Interviewer: The target is the low molecular weight protein-tyrosine-phosphatase YwlE from Ruminiclostridium.

Target sequence: MEPGYKEQKAPHIVFVCTGNTCRSCMAEGIFRAFSQQEKTLQEMAVSSRGIQAFDGEPASSHSVAALKKLWDIDISIHKAKLLSKADVENAGLILTMTRQHRDFLRSAFPEKKSSVYTLKEYAYPRLSQEAVSIDIADPYGMPYESYESCAEEIFDSVQAVIGNLTANS

Starting binder: QDEETREYAERLFRQIRKFAEKNGGTLDKDEFHFQFSIFLQNAGLFKFIVELLKKKDPELYRQFLEALKDSPYLPQELLDYIEENQ

Folding the sequences together gives this model.
Amino acid sequence: MEPGYKEQKAPHIVFVCTGNTCRSCMAEGIFRAFSQQEKTLQEMAVSSRGIQAFDGEPASSHSVAALKKLWDIDISIHKAKLLSKADVENAGLILTMTRQHRDFLRSAFPEKKSSVYTLKEYAYPRLSQEAVSIDIADPYGMPYESYESCAEEIFDSVQAVIGNLTANS
Amino acid sequence: QDEETREYAERLFRQIRKFAEKNGGTLDKDEFHFQFSIFLQNAGLFKFIVELLKKKDPELYRQFLEALKDSPYLPQELLDYIEENQ
């Protein structure tokens, strides 16, 4: 095994889900909105991608509506983008919505293993994977209320991530 | 159902063609495997993609088969299909 790649400060966080129209773009929007209040995070770039995204697709209408309703966050200009190798190589931290996403990326990029986590495991590092699901379920095709619940779960996790990043900076 | 899969395949076909255009008209094997491996594991979708490539872009079709013939991400059923169409 090669020596671990150490990330002392992550200049670019990438949120990853399947299609980049629901979960990961909501996470990006929430992180962008709330990280600006932290001086140590103001220079940090954030983006989102999908492992099975079609470039140019807009965020789902339910995702746009949920973020507007809950936090007055506007992601209506979001366009989905397929995750590239360069995205992975250039990111300082990659936060995936599920273990399946994380494990795929860790297998494809063994040297980036210390930079790829699920959102929830990074947010809550003391959680047992057996005790609490660390995946954020895909709300695609579900009613608006499912998107709202998903957004709230992402919000709580992103706030915890922001706390972790400021504590370590 | 079949119609939804065909529509999805058309969108994927266009994205593969765009990928090739950005790479000088070729499929960079390493990046192509990474970006498209999960899409291509669905056998039904895979067969529609092959049909579209063969019909609409024969040069890209040859590159597609060549790029995937030794892919570590494809199930054996699809690798066998690729070999039969070489």
């Amino acid at each position: 095994m090669e020596p671990g790649y150490k990330e002392q400060k992550a200049p670019h966080i990438v949120f990853v889900c399947t299609g980049n129209t629901c979960r990961s773009c909501m996470a990006e929007g929430i992180f962008r909105a709330f990280s600006q209040q932290e001086k140590t995070l103001q220079e940090m770039a954030v983006s989102s991608r999908g492992i099975q995204a079609f470039d140019g697709e807009p965020a789902s209408s339910h995702s746009v509506a949920a973020l507007k309703k809950l936090w007055d966050i506007d992601i209506s200009i979001h366009k989905a983008k397929l995750l590239s190798k360069a995205d992975v190589e250039n990111a300082g931290l990659i936060l995936t919505m599920t273990r399946q996403h994380r494990d795929f990326l860790r297998s494809a990029f063994p040297e980036k293993k210390s930079s790829v986590y699920t959102l929830k495991e990074y947010a809550y590092p003391r959680l047992s994977q057996e005790a609490v699901s660390i995946d954020i379920a895909d709300p695609y095709g579900m009613p608006y209320e499912s998107y709202e619940s998903c957004a709230e779960e992402i919000f709580d996790s992103v706030q915890a991530v922001i706390g972790n990043l400021t504590a370590n900076s | 159902q079949d119609e939804e899969t065909r529509e999805y395949a058309e969108r994927l076909f266009r994205q593969i063609r765009k990928f090739a255009e950005k790479n000088g008209g070729t499929l960079d094997k390493d990046e192509f495997h990474f970006q498209f491996s999960i899409f291509l594991q669905n056998a039904g979708l895979f067969k529609f993609i092959v049909e579209l490539l063969k019909k609409k872009d024969p040069e890209l079709y040859r590159q597609f088969l060549e790029a995937l013939k030794d892919s570590p991400y494809l199930p054996q059923e699809l690798l066998d299909y690729i070999e039969e169409n070489q």

Designer: All structures and outcomes here are computed predictions, untested by experiment.

Interviewer: Take binder arginine 11 to lysine and phenylalanine 34 to tyrosine. Arg11 contacts target Phe54 and salt-bridges to Glu57; Phe34 nestles among target Leu83, Ser84, Lys85, Phe104, Leu105, Ala108 and Phe109. Should we expect improvement?

Designer: No, expect a steep decline, with no reliable docking. A hydroxyl may suit that largely greasy pocket poorly, or lysine may bridge less well.

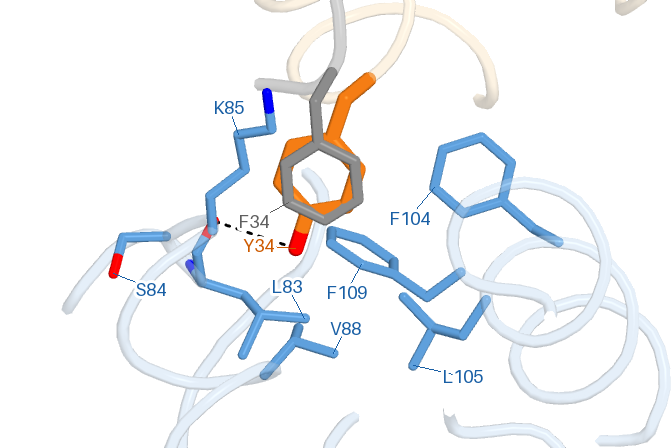
Phenylalanine 34 to tyrosine near target Leu83, Phe104 and Phe109, with the old side chain gray, the new orange and target residues blue. In every panel, a dashed line is a polar contact in that particular model; the text goes by what most predictions agree on, which may be fewer bonds.

Interviewer: Are glutamine 15 to valine and serine 37 to leucine likely to hurt? Gln15 hydrogen-bonds to the target backbone at Ala53 and Asp55 and touches Phe54; Ser37 grazes target Phe104.

Designer: Yes, badly: the predicted placement becomes uncertain. Valine's side chain cannot make those hydrogen bonds, and leucine may be too bulky.

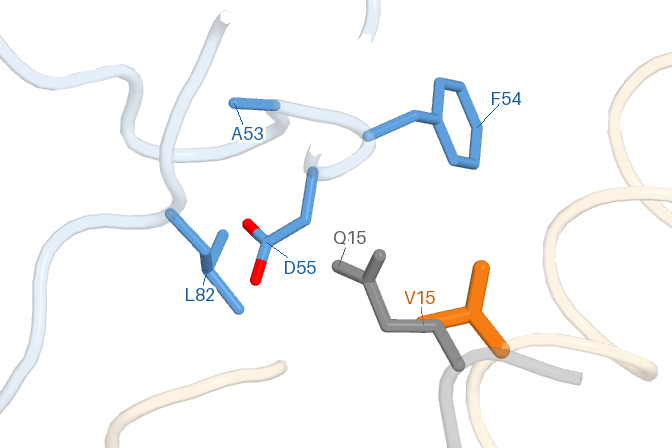
Glutamine 15 to valine beside target Ala53, Phe54 and Asp55.

Interviewer: Could glutamine 15 to tyrosine, glutamine 35 to phenylalanine and tyrosine 73 to phenylalanine cost some grip? Gln15 holds that backbone, Gln35 meets target Leu82 and Ser84, and Tyr73 brushes target Ala108.

Designer: Yes, the predicted grip loosens greatly, leaving no trustworthy arrangement. Rings replacing both glutamines may crowd the interface.

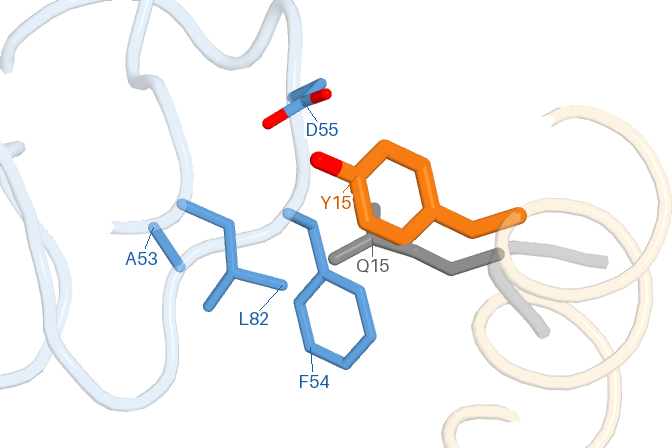
Glutamine 15 to tyrosine, overlaid on the earlier pose, near target Ala53, Phe54 and Asp55.

Interviewer: Do isoleucine 38 to methionine and glycine 44 to leucine sacrifice binding strength? Ile38 lies against target Ile51, Gln52 and Phe104; Gly44 has no lasting target contact.

Designer: No, predicted strength improves, making this the best design so far. Met38 keeps those neighbors and adds a backbone hydrogen bond to target Gln52. Its flexibility may ease the fit, while Leu44, still without contact, could stabilize its helix.

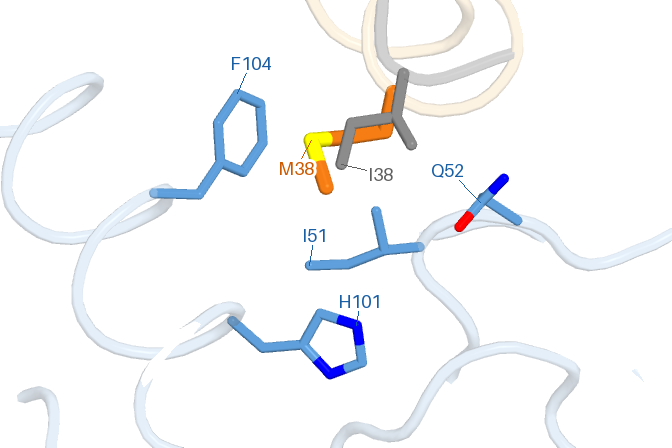
Isoleucine 38 to methionine among target Ile51, Gln52 and Phe104.

Interviewer: Does a mutant with glutamine 15 to methionine, phenylalanine 34 to isoleucine and phenylalanine 39 to tyrosine improve on that? Gln15 bonds to the target backbone, Phe34 fills its pocket, and Phe39 touches target Gln52, Phe54 and Leu82.

Designer: No, it is predicted to be a big step backward, without a dependable binding mode. Losing both the amide and the pocket's ring could explain it.

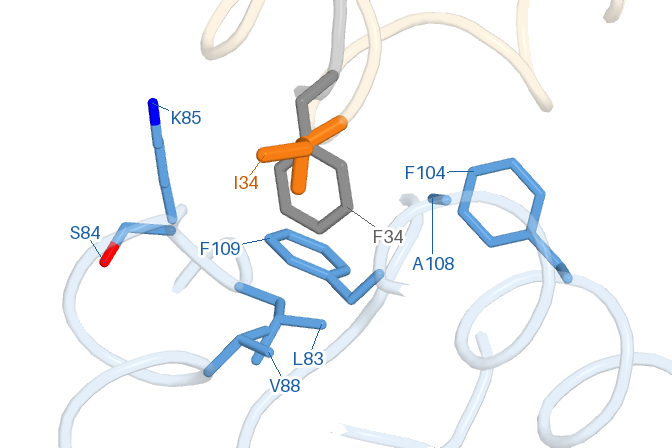
Phenylalanine 34 to isoleucine near target Leu83, Phe104 and Phe109.

Interviewer: Stronger or weaker with aspartate 30 to valine and methionine 38 to tyrosine? Asp30 now only skims target Lys85; Met38 rests on target Ile51, Gln52 and Phe104.

Designer: Predicted far weaker, with the docking unresolved. A rigid ring may not fit where methionine bends, and valine removes a charge near the target's lysine.

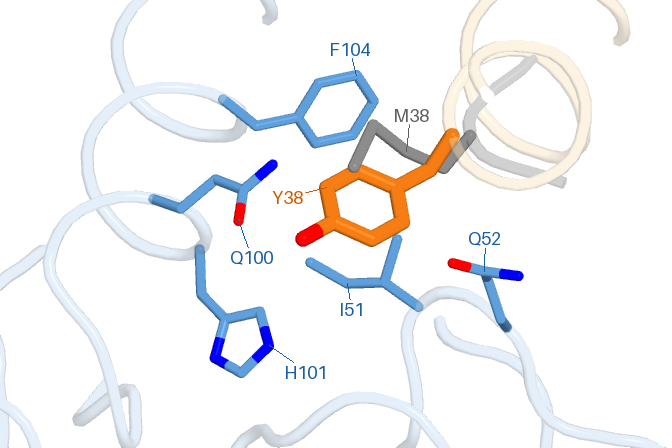
Methionine 38 to tyrosine near target Ile51, Gln52 and Phe104.

Interviewer: Should we expect gains from arginine 11 to leucine, leucine 12 to tyrosine and lysine 22 to arginine? Arg11 pairs with target Glu57, while Leu12 and Lys22 graze target Phe54 and Asp55, respectively.

Designer: No, expect a large decline and no convincing complex. Leucine cannot form the salt bridge, which is one plausible cause.

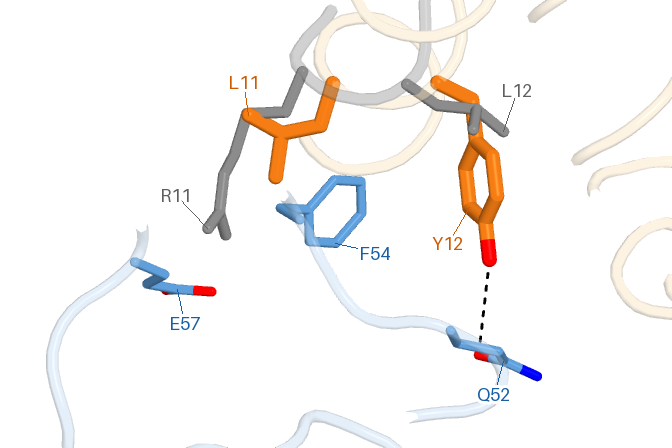
Arginine 11 to leucine and leucine 12 to tyrosine near target Phe54 and Glu57.

Interviewer: Would glutamine 35 to serine, phenylalanine 39 to histidine and tyrosine 61 to alanine hurt? Gln35 touches target Leu82 and Ser84, Phe39 touches target Gln52, Phe54 and Leu82, and Tyr61 makes no persistent contact.

Designer: No, they are predicted to help, and this becomes the best design so far. Ser35 keeps target Leu82 and hydrogen-bonds to the Leu83 backbone. His39 touches target Gln52 and Phe54 and bonds to the backbone of Gln52 and Ala53. Ala61 makes no steady contact. Binder Tyr8 also gains a hydrogen bond to target Gln52, while binder Leu12 and Gln15 settle against target Phe54 and Asp55, respectively. Compact polar groups probably suit these exposed loop backbones.

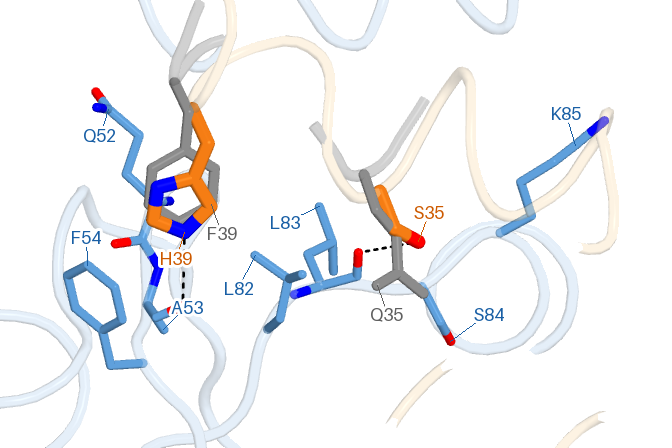
Phenylalanine 39 to histidine and glutamine 35 to serine near target Gln52, Ala53, Leu82 and Leu83.

Interviewer: Could serine 37 to alanine and leucine 78 to asparagine loosen the grip? Ser37 only brushes target Phe104; Leu78 has no regular target partner.

Designer: No, the predicted grip tightens, so both carry forward in the best design so far. Ala37 and binder Tyr73 now rest against target Phe104, though Met38 loses its backbone hydrogen bond. A small, helix-friendly methyl plausibly suits that ring. Asn78 has no partner either, so its share is unclear.

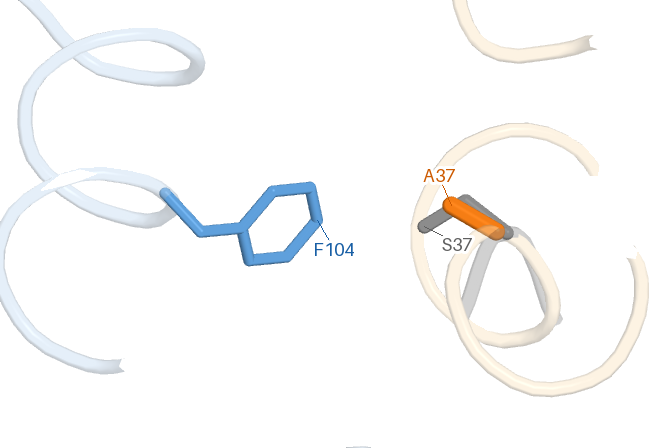
Serine 37 to alanine beside target Phe104.

Interviewer: Do glutamine 1 to serine and glutamate 31 to aspartate sacrifice strength? Gln1 has no stable contact; Glu31 lies along target Ser84 and Lys85, bonding to the latter's backbone.

Designer: No, predicted strength is about preserved, and the best design so far stands. Ser1 remains free, the shorter Asp31 only grazes target Lys85, and binder Leu12 loses its contact with target Phe54. Those contacts seem dispensable.

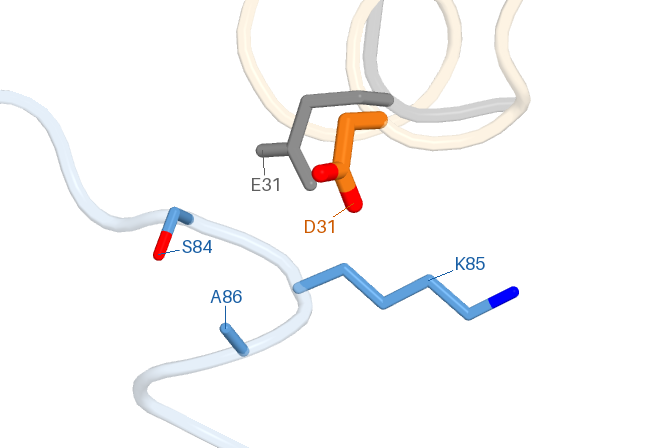
Glutamate 31 to aspartate near target Ser84 and Lys85.

Interviewer: Are phenylalanine 34 to aspartate and serine 35 to phenylalanine an improvement? Phe34's pocket now includes target Val88; Ser35 bonds to the target's Leu83 backbone.

Designer: No, they are a major predicted setback, with no credible docking. Burying a charge among hydrophobic residues is probably costly, and serine's hydroxyl disappears too.

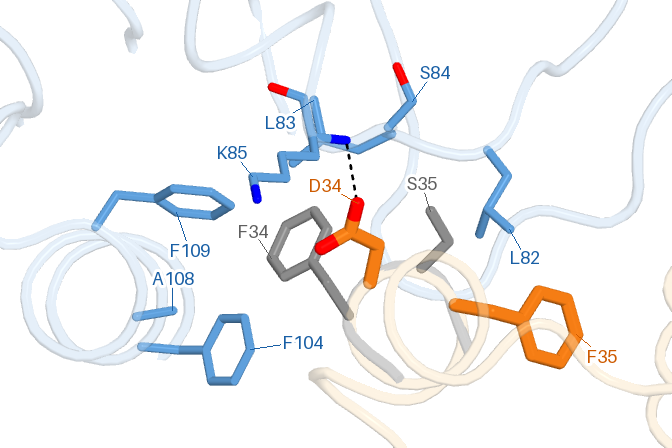
Phenylalanine 34 to aspartate and serine 35 to phenylalanine near target Leu82, Leu83 and Phe104.

Interviewer: Stronger or weaker with arginine 11 to isoleucine and phenylalanine 36 to leucine? Arg11 engages target Phe54 and Glu57; Phe36 leans on target Leu82.

Designer: Much weaker in the prediction, and the binder's position is doubtful. The salt bridge goes again, and leucine may cover target Leu82 less well.

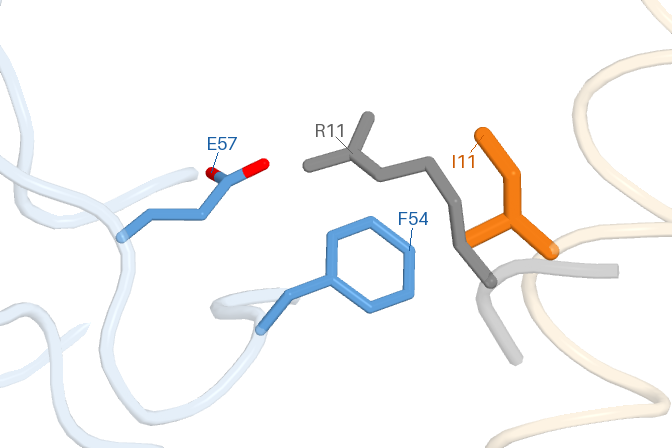
Arginine 11 to isoleucine near target Phe54 and Glu57.

Interviewer: Should aspartate 30 to glutamine, serine 35 to methionine and phenylalanine 36 to valine improve things? Asp30 skims target Lys85; Ser35 and Phe36 flank target Leu82.

Designer: No, expect a sharp decline, with no settled placement. Methionine lacks serine's hydroxyl, and valine may leave a gap.

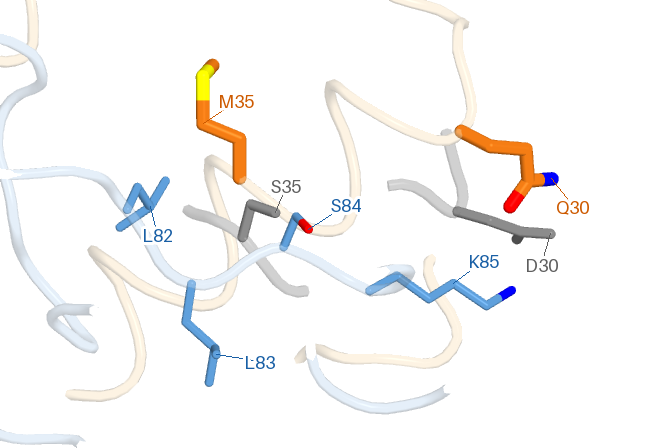
Serine 35 to methionine and aspartate 30 to glutamine near target Leu82, Leu83 and Lys85.

Interviewer: Are tyrosine 8 to phenylalanine, leucine 12 to methionine and tyrosine 73 to methionine likely to hurt? Tyr8 bonds to target Gln52 and, like Leu12, touches Phe54; Tyr73 covers target Phe104 and Ala108.

Designer: Yes, they are predicted to hurt greatly. Phe8 loses the bond and just grazes target Phe54, which Met12 still touches; Met73 keeps only target Ala108. Binder Met38 regains its backbone bond, but Ser35 loses its own and Glu31 leaves target Ser84. The tyrosines may brace both ends of the interface.

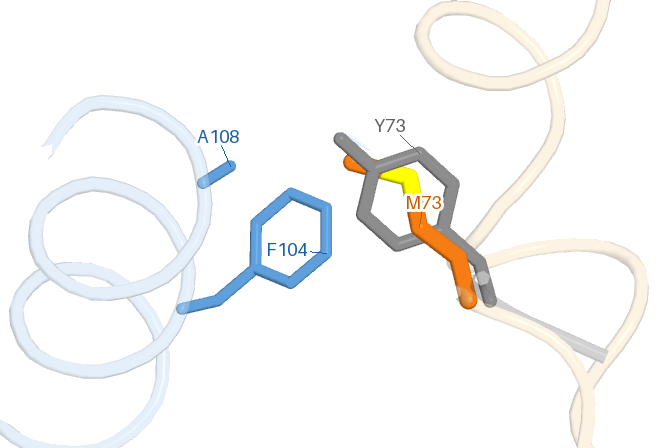
Tyrosine 73 to methionine near target Phe104 and Ala108.

Interviewer: Could arginine 11 to glycine, phenylalanine 34 to methionine and methionine 38 to histidine cost grip? They currently engage the target's Glu57, pocket and Ile51 patch, respectively.

Designer: Yes, the modelled grip loosens drastically, and the docking is unreliable. Three well-connected side chains change together, so blame cannot be assigned.

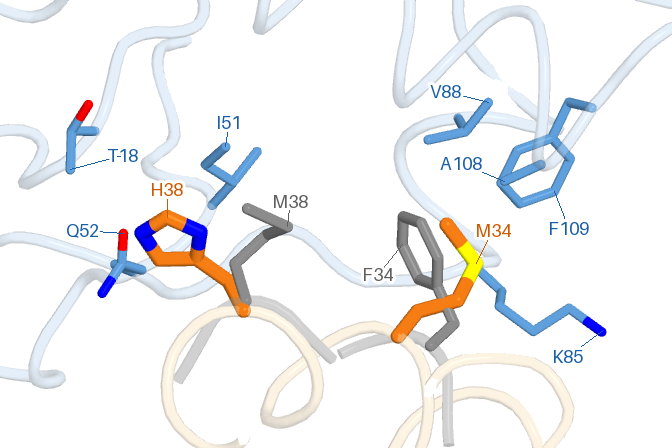
Phenylalanine 34 to methionine and methionine 38 to histidine, overlaid on the earlier pose, near target Ile51, Gln52 and Phe109.

Interviewer: Do tyrosine 8 to alanine and phenylalanine 34 to leucine sacrifice strength? Tyr8 meets target Gln52 and Phe54; Phe34 occupies the pocket.

Designer: Yes, much predicted strength goes, and no clear complex emerges. Alanine loses Tyr8's reach, and hydrophobicity alone may not replace a broad ring in the pocket.

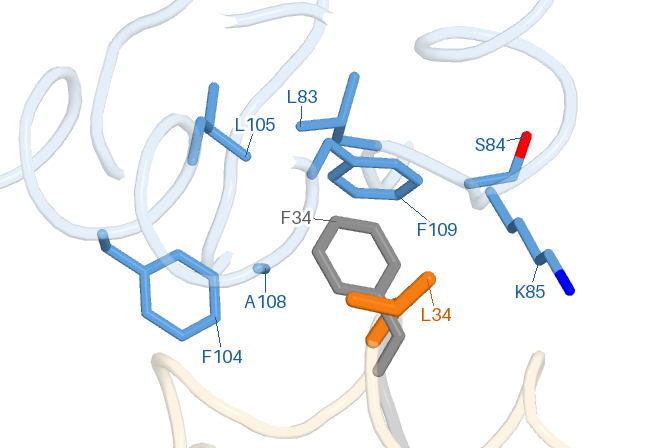
Phenylalanine 34 to leucine near target Leu83, Phe104 and Phe109.

Interviewer: Are arginine 11 to asparagine and alanine 37 to proline a step forward? Arg11 engages target Phe54 and Glu57; Ala37 touches target Phe104.

Designer: No, they are a long step backward in the prediction. Asn11 keeps target Phe54 but loses the salt bridge, and Pro37 loses contact, perhaps distorting its helix. Binder Tyr8 and Gln15 lose their hydrogen bonds, although Met38 recovers its own.

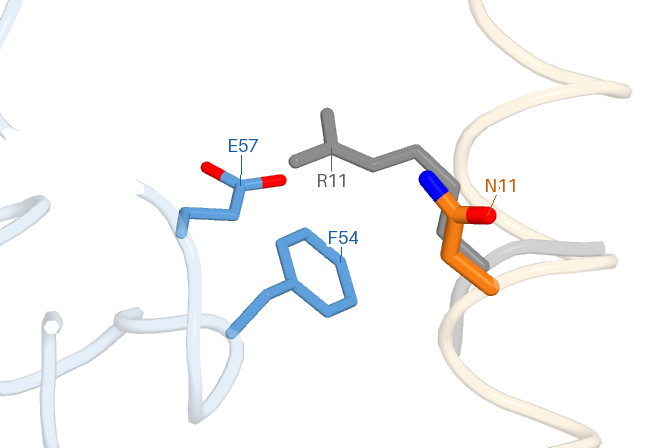
Arginine 11 to asparagine near target Phe54 and Glu57.

Interviewer: Stronger or weaker with leucine 12 to tryptophan and aspartate 30 to glutamate? Leu12 touches target Phe54; Asp30 brushes target Lys85.

Designer: Predicted far weaker, with no secure placement. Tryptophan may crowd target Phe54, though the longer acid could also contribute.

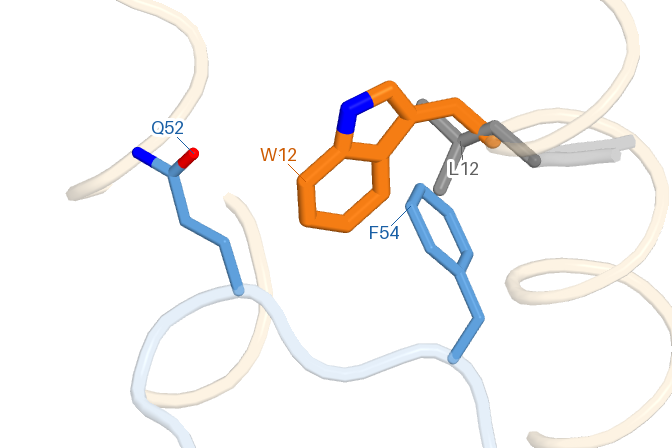
Leucine 12 to tryptophan near target Gln52 and Phe54.

Interviewer: Which design comes out best overall?

Designer: The one carrying Ser35, Ala37, Met38, His39, Leu44, Ala61 and Asn78. It is predicted to be far better than the start, with a confidently modelled interface.

Final binder: QDEETREYAERLFRQIRKFAEKNGGTLDKDEFHFSFAMHLQNALLFKFIVELLKKKDPELARQFLEALKDSPYLPQENLDYIEENQ

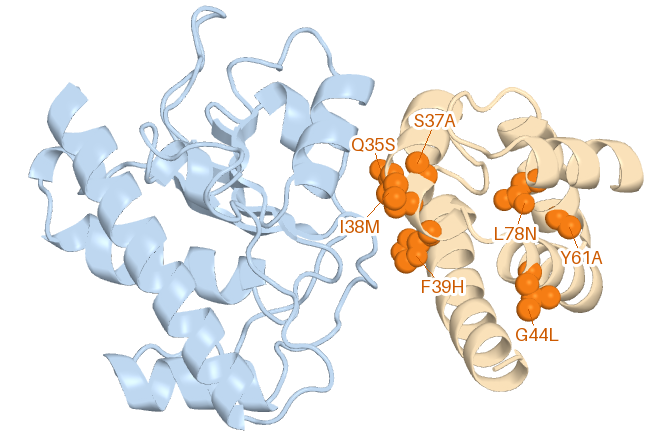
The final complex, with the target pale blue, the binder pale orange and changed side chains as orange spheres.

Interviewer: What does this target want from a binder?

Designer: The predictions favor covering two hydrophobic areas and hydrogen-bonding to the neighboring loops. Binder Phe34 fills the pocket lined by target Leu83, Val88, Phe104, Leu105 and Phe109. Small Ala37, flexible Met38 and aromatic Tyr73 surround target Phe104, while binder Phe36 covers target Leu82.

Around target Phe54, they favor binder Tyr8 bonding to target Gln52, a moderately sized Leu12, and Arg11 reaching target Glu57. Binder Gln15, Ser35 and His39 supply polar groups for the target's loop backbones.

They disfavor replacing Phe34, Arg11 or Gln15, bulky residues at binder positions 35 and 37, rings at 12 and 38, and proline at 37. Every mutant combines substitutions, so each single-position preference remains an inference.